Mutating a nanobody against a replication initiator protein

The target is a Replication initiator A N-terminal domain-containing protein from Lachnospiraceae.

Target sequence: MGLNYFYKHQAEQYSFIRIPKAMMTEDIFSSLSVEAKVLYGMLLDIMSNSQKDRWIDDKNRVFITYPINKIREDLGVSKGKAIECLQELEEIGLISKKHRGQGKPDFIYVKSFMVEPKVATNGF

Starting nanobody, numbered sequentially: QVQLVESGGGLVQAGGSLRLSCAASGFTYKPLAMYWYRQAPGKEREWVAAINLVLGSTEYADSVKGRFTISRDNAKNTVYLQMNSLKPEDTAVYYCYVERRDEYWGQGTQVTVSA

Co-folded model of the target and the binder:
């Protein structure tokens, strides 16, 4: 038995992890690794589809958990690479992590570049 | 090291124009947004304008809409604030700002608008 050809728009029957097209096409993201771009898509998926790994804080901001071992398994990368990808996203400003203490996964706030920047807070 | 350097401030008469620049350097990953704030003597620092460096969209405080324009030159990692129809109320130190993991502020540039 061989794999099937696509006939018309059958690819729309799959579930997808969505990576923002700008991350793949725009020079501003050229320094991010491919693995970090994929990880961002996985984070967005958890924000949209996971009830058990998605939470809301006191300021109505959504945060998630995504343990390093799960990232490693899902991406098929080493633990070191999974940590590096999170660091890339944190450094560029697309995530913010809150440490919870030893033995607990960090909380991850995923930030969007798809909305207009509104600065209502004074970071003074 | 990360640096934000403002320039282009000065003394100008009411109704005049100035163009401020903010040059960003030392970032491993380019800023995705950049902001202008200002602080007048005796007042809190207030937001003036913002640009999304991915999408190109802009936002302005109501007090400057129609008079100020934020723009960018991505090749130079620089944003600009074109300030037209200046008023004495626009007198302030103007700061550029980037928020990532940390907050990054420039040193500021003085704009003084005389009546």
């Amino acid at each position: 038995m061989g794999l099937n050809y696509f006939y018309k728009h059958q690819a729309e029957q799959y579930s997808f992890i969505r990576i923002p097209k700008a991350m793949m096409t725009e020079d501003i993201f050229s320094s991010l690794s491919v693995e970090a771009k994929v990880l961002y898509g996985m984070l967005l998926d958890i924000m949209s589809n996971s009830q058990k790994d998605r939470w809301i804080d006191d300021k109505n901001r959504v945060f998630i958990t995504y343990p390093i071992n799960k990232i490693r398994e899902d991406l098929g990368v080493s633990k070191g690479k999974a940590i590096e990808c999170l660091q890339e996203l944190e450094e560029i400003g697309l995530i913010s992590k809150k440490h919870r203490g030893q033995g607990k996964p960090d909380f991850i706030y995923v930030k969007s570049f798809m909305v207009e920047p509104k600065v209502a807070t004074n970071g003074f | 090291q990360v640096q934000l350097v403002e320039s282009g401030g000065g003394l100008v008469q009411a109704g005049g124009s100035l163009r401020l620049s903010c040059a960003a350097s030392g970032f491993t990953y380019k800023p995705l947004a950049m902001y202008w704030y200002r602080q007048a003597p005796g007042k809190e620092r207030e937001w003036v304008a913002a640009i999304n460096l991915v999408l190109g969209s802009t936002e302005y405080a109501d007090s400057v809409k129609g008079r100020f324009t934020i723009s960018r030159d991505n090749a130079k990692n620089t944003v600009y604030l074109q300030m037209n129809s200046l008023k004495p109320e626009d007198t302030a130190v103007y700061y550029c700002y980037v928020e990532r993991r940390d907050e990054y502020w420039g040193q500021g540039t003085q704009v003084t608008v005389s009546a």

Every structure and binding outcome here is a prediction, with no measurement behind it.

The first mutant carries Y29→N, Y35→F and L55→I, and ranks far below the starting design, which remains the template. The binder's Y29 lies against target S31, L32, E88, E91 and I92, while its Y35 and L55 meet target P117 and M114, respectively. Asparagine probably cannot cover the same surface as a ring, but the mutant has no reliable pose to confirm this.

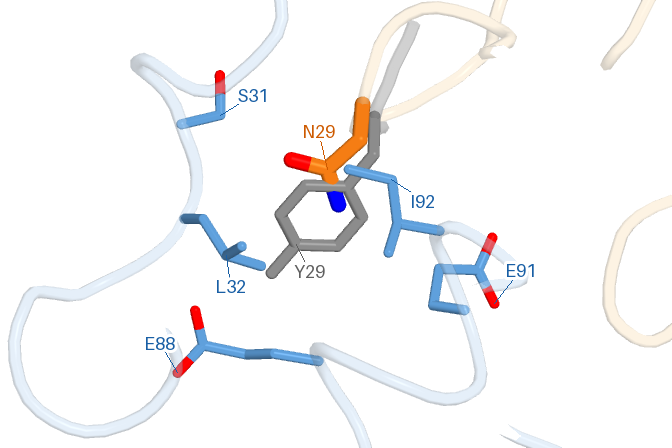
Y29→N, with the old side chain gray, the new one orange, and target S31, L32, E88, E91 and I92 blue. These views use one predicted model apiece and draw its polar contacts as dashes; the text follows the consensus of the predictions, so the two can differ.

Combining N52→L, L55→Y and R100→D is predicted to improve binding. Binder position 52 trades a hydrogen bond to the target's F113 backbone for packing against M114, V115 and P117, and Y55 reaches target A22 as well as M114. D100 still touches target I92 but loses arginine's hydrogen bonds to the E91 and I92 backbone. Better coverage of a hydrophobic loop plausibly outweighs the lost bonds. This mutant becomes the template.

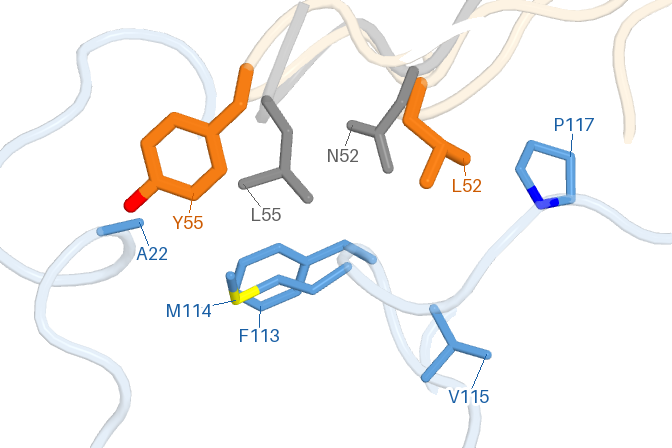
N52→L and L55→Y beside target A22, F113, M114, V115 and P117.

With L52→V, V54→T and Y55→I, computed binding drops sharply. The template's V54 sits among target I28, F29 and F113, an oily setting for threonine's hydroxyl, and the other mutations shrink the side chains meeting target M114. Either effect could matter, but the new contacts cannot be placed with confidence.

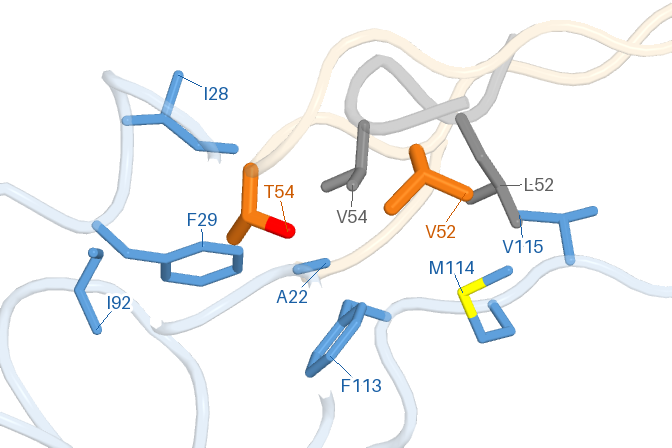
L52→V and V54→T near target I28, F29, F113, M114 and V115.

The pair L32→V and L52→F also ranks much lower, without a dependable pose. Binder L32 normally reaches target I28, F29, I92 and L94. Valine may fall short of that cluster, while phenylalanine may crowd the target loop around M114.

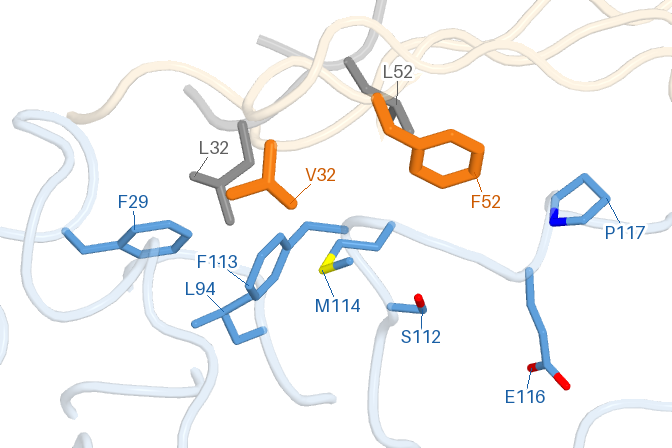
L52→F and L32→V with target F29, L94, F113, M114 and P117.

P31→I, A50→Y and L52→W together are predicted to impair binding severely. In the template, P31 only grazes target I28, whereas A50 and L52 both contact target P117. Two large rings may not fit beside that proline, although the mutant's placement is too uncertain to show a clash.

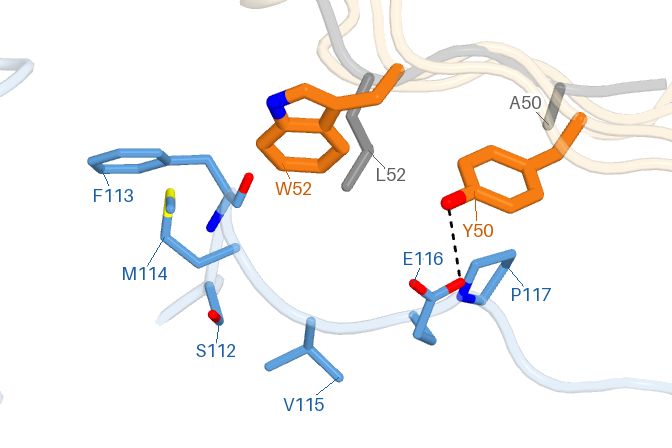
L52→W and A50→Y along the target stretch from S112 to P117.

Next come L53→Y, Y55→F and D100→L, and computed binding goes far down. Binder L53 only brushes target I28, Y55 rests on target A22 and M114, and D100 meets target I92. Leucine might seem a natural partner for isoleucine, but no convincing complex emerges, and the old contacts do not explain the loss.

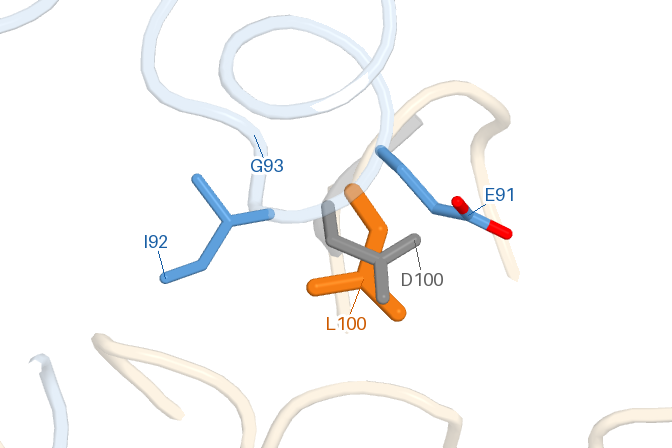
D100→L beside target E91, I92 and G93.

The mutant with P31→K and Y55→W ranks far beneath the template. Lysine removes proline's restraint on CDR1, and tryptophan needs more room against target A22 and M114. Without a trustworthy pose, both are only possible causes.

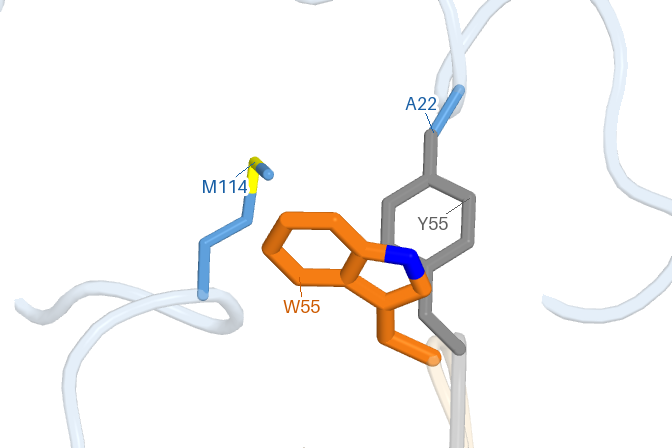
Y55→W laid onto the template's pose, near target A22 and M114.

Introducing Y35→R, L52→I and L53→F lowers computed binding. Binder position 35, lacking a steady contact in this template, now forms a salt bridge with target E116. I52 meets target F113, V115 and E116, giving up leucine's M114 and P117 contacts, and F53 settles against target I28. Binder E99 and R101 gain salt bridges to target K111 and E91, respectively. However, the binder loses the Y29 hydrogen bond to target E88, along with packing of V54 against target I28 and D100 against target I92. The added ion pairs apparently do not compensate, perhaps because water competes well for charged groups.

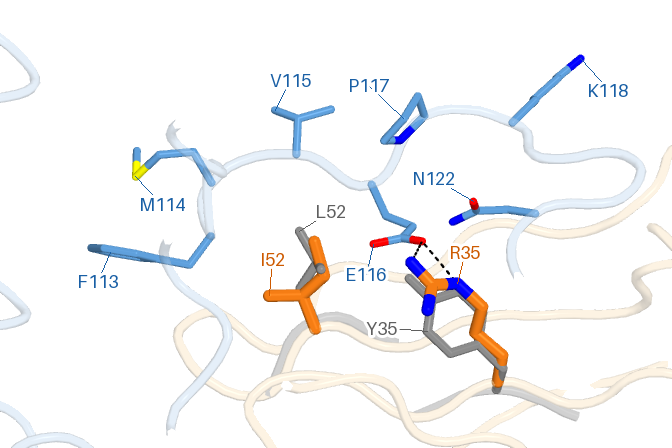
L52→I and Y35→R with target F113, M114, V115, E116 and P117.

A large loss of binding is predicted for L32→I, V54→S and E59→D, and the pose is unresolved. The template's L32 and V54 share target I28 and F29, so altered branching and a small polar serine could both disturb that patch. Aspartate, meanwhile, retains the negative charge that lay near target E116.

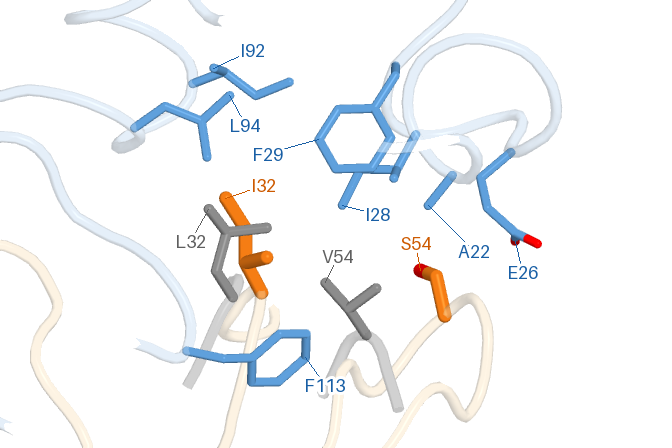
L32→I and V54→S among target I28, F29, I92, L94 and F113.

With D100→Q and R101→Q, computed binding goes up, and both mutations enter the template. The packing partners stay the same: target I92 for position 100, and target E90 and E91 for position 101. Binder Y29 even loses its hydrogen bond to target E88, so the contacts do not explain the gain. Removing aspartate's charge near an acidic helix may help, but neither mutation is tested alone.

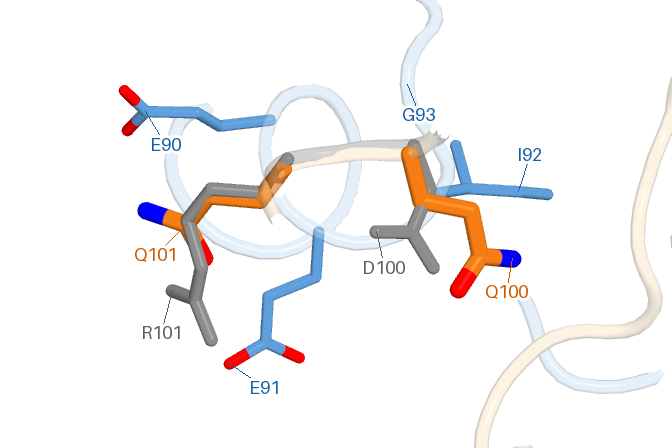
D100→Q and R101→Q beside target E90, E91, I92 and G93.

Y29→F, Y35→F and Q100→N give a mutant that ranks far below this new template. Binder F29 keeps tyrosine's neighbors, and F35 adds target V119 to its P117 contact. The shorter N100, however, only skims target I92 and its surroundings, where glutamine packs. That lost reach or the missing hydroxyls could be responsible.

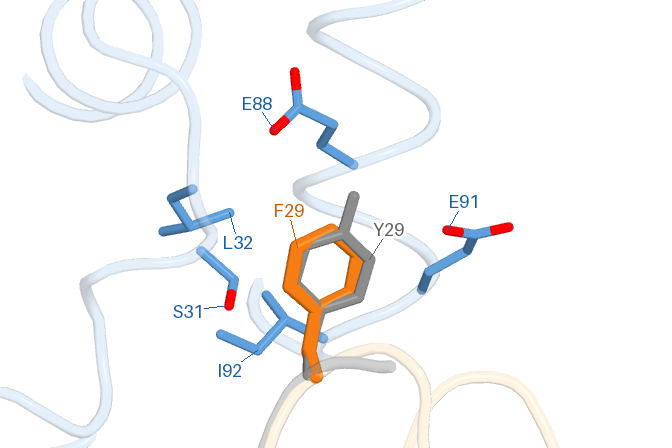
Y29→F against target S31, L32, E88, E91 and I92.

Pairing Y29→E with E59→L is predicted to impair binding greatly, leaving no reliable pose. Leucine removes the like charge near target E116, but glutamate replaces a broadly packed ring with an acid beside target E88 and E91. That cost may overwhelm any relief at binder position 59.

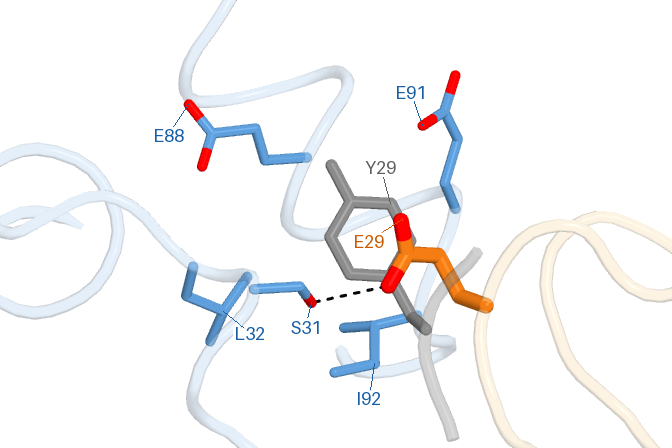
Y29→E near target S31, L32, E88, E91 and I92.

After L32→V, L52→G and Q100→R, computed binding falls steeply. Binder V32 keeps target F29 and I92 and picks up F113, but loses I28 and L94. G52 scarcely reaches target V115, where leucine covers M114 through P117. Nearby contacts shift too, with binder A50 moving from target P117 to V115. R100 recovers its hydrogen bonds to the target's E91 and I92 backbone, seemingly too little to offset the lost hydrophobic packing.

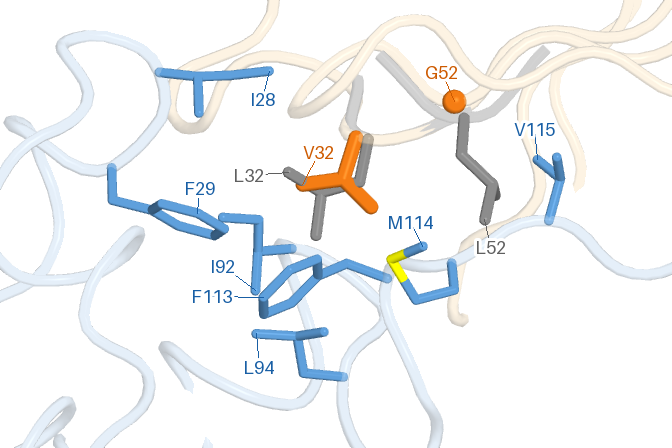
L32→V and L52→G with target I28, F29, I92, L94, F113 and V115.

The combination K30→Y, L52→V and V54→F ranks much lower as well. Y30 still touches target I28 but forfeits lysine's salt bridge to D27, and V52 retains only target P117. F54 leaves target I28 and F29 for A22, E26 and M114 while keeping F113, suggesting that the ring does not fit valine's niche.

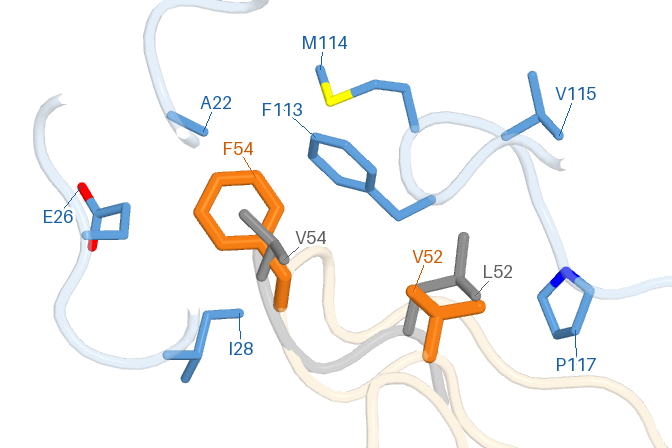
V54→F and L52→V near target A22, E26, F113, M114 and P117.

For E59→H with Q100→R, the prediction is a large drop in binding. Histidine removes the like-charge pairing and lies against target E116 and P117, while arginine again bonds to the target's E91 and I92 backbone. Both look attractive locally, yet binder Y37, A50 and L52 lose contact with target A120, P117 and V115, respectively. Loosening along this loop may be the cost.

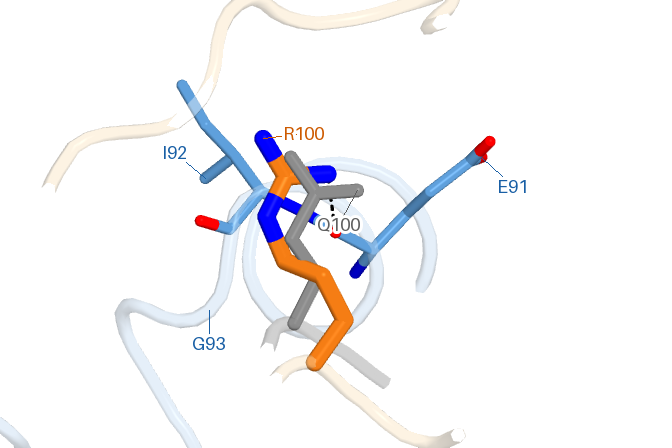
Q100→R beside target E91, I92 and G93.

Y29→T with Q100→Y sends computed binding far down. Both template residues touch target I92, and threonine may offer too little surface there while tyrosine at 100 offers too much. The modelled complex is too uncertain to tell.

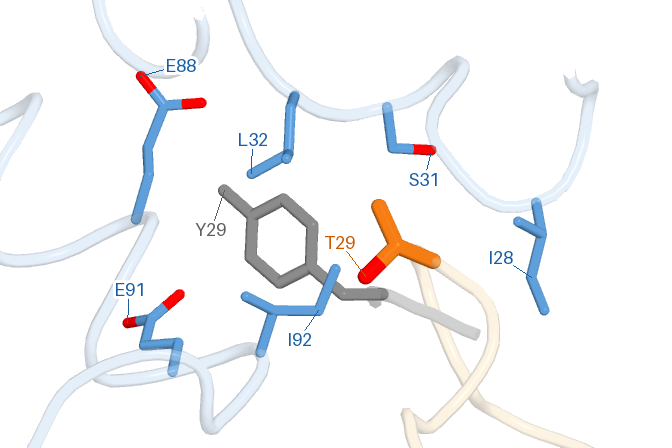
Y29→T laid onto the template's pose, with target S31, L32, E88, E91 and I92.

The best design therefore carries N52→L, L55→Y, R100→Q and R101→Q relative to the start, and ranks far above it.

Final sequence: QVQLVESGGGLVQAGGSLRLSCAASGFTYKPLAMYWYRQAPGKEREWVAAILLVYGSTEYADSVKGRFTISRDNAKNTVYLQMNSLKPEDTAVYYCYVEQQDEYWGQGTQVTVSA

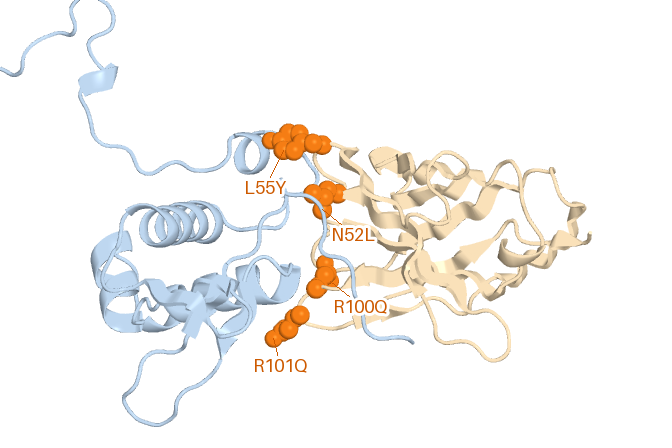
The final complex, with the target pale blue, the binder pale orange, and side chains that differ from the start as orange spheres.

The predictions favor closely fitted hydrophobic packing, although mutations always come in groups, so each positional preference is an inference. Binder L32 and V54 cover the target patch of I28, F29, I92, L94 and F113. Beside them, a tyrosine at binder position 29 spreads across the target's E88 to I92 helix, and a lysine at 30 pairs with target D27. Along the target's F113 to P117 loop, the favored binder residues are a small alanine at 50, leucine at 52, and tyrosines at 35 and 55. Framework W47, Y37 and R45 extend the interface to target V119, A120 and F124. Facing target E90 to I92, the predictions prefer neutral glutamines at binder positions 100 and 101.

They disfavor combinations that replace the binder's Y29, shrink or rebranch its L32 or L52, put rings at 50 or 52, or make 54 polar or bulky. Extra salt bridges and hydrogen bonds are not expected to help when existing packing is lost along the way.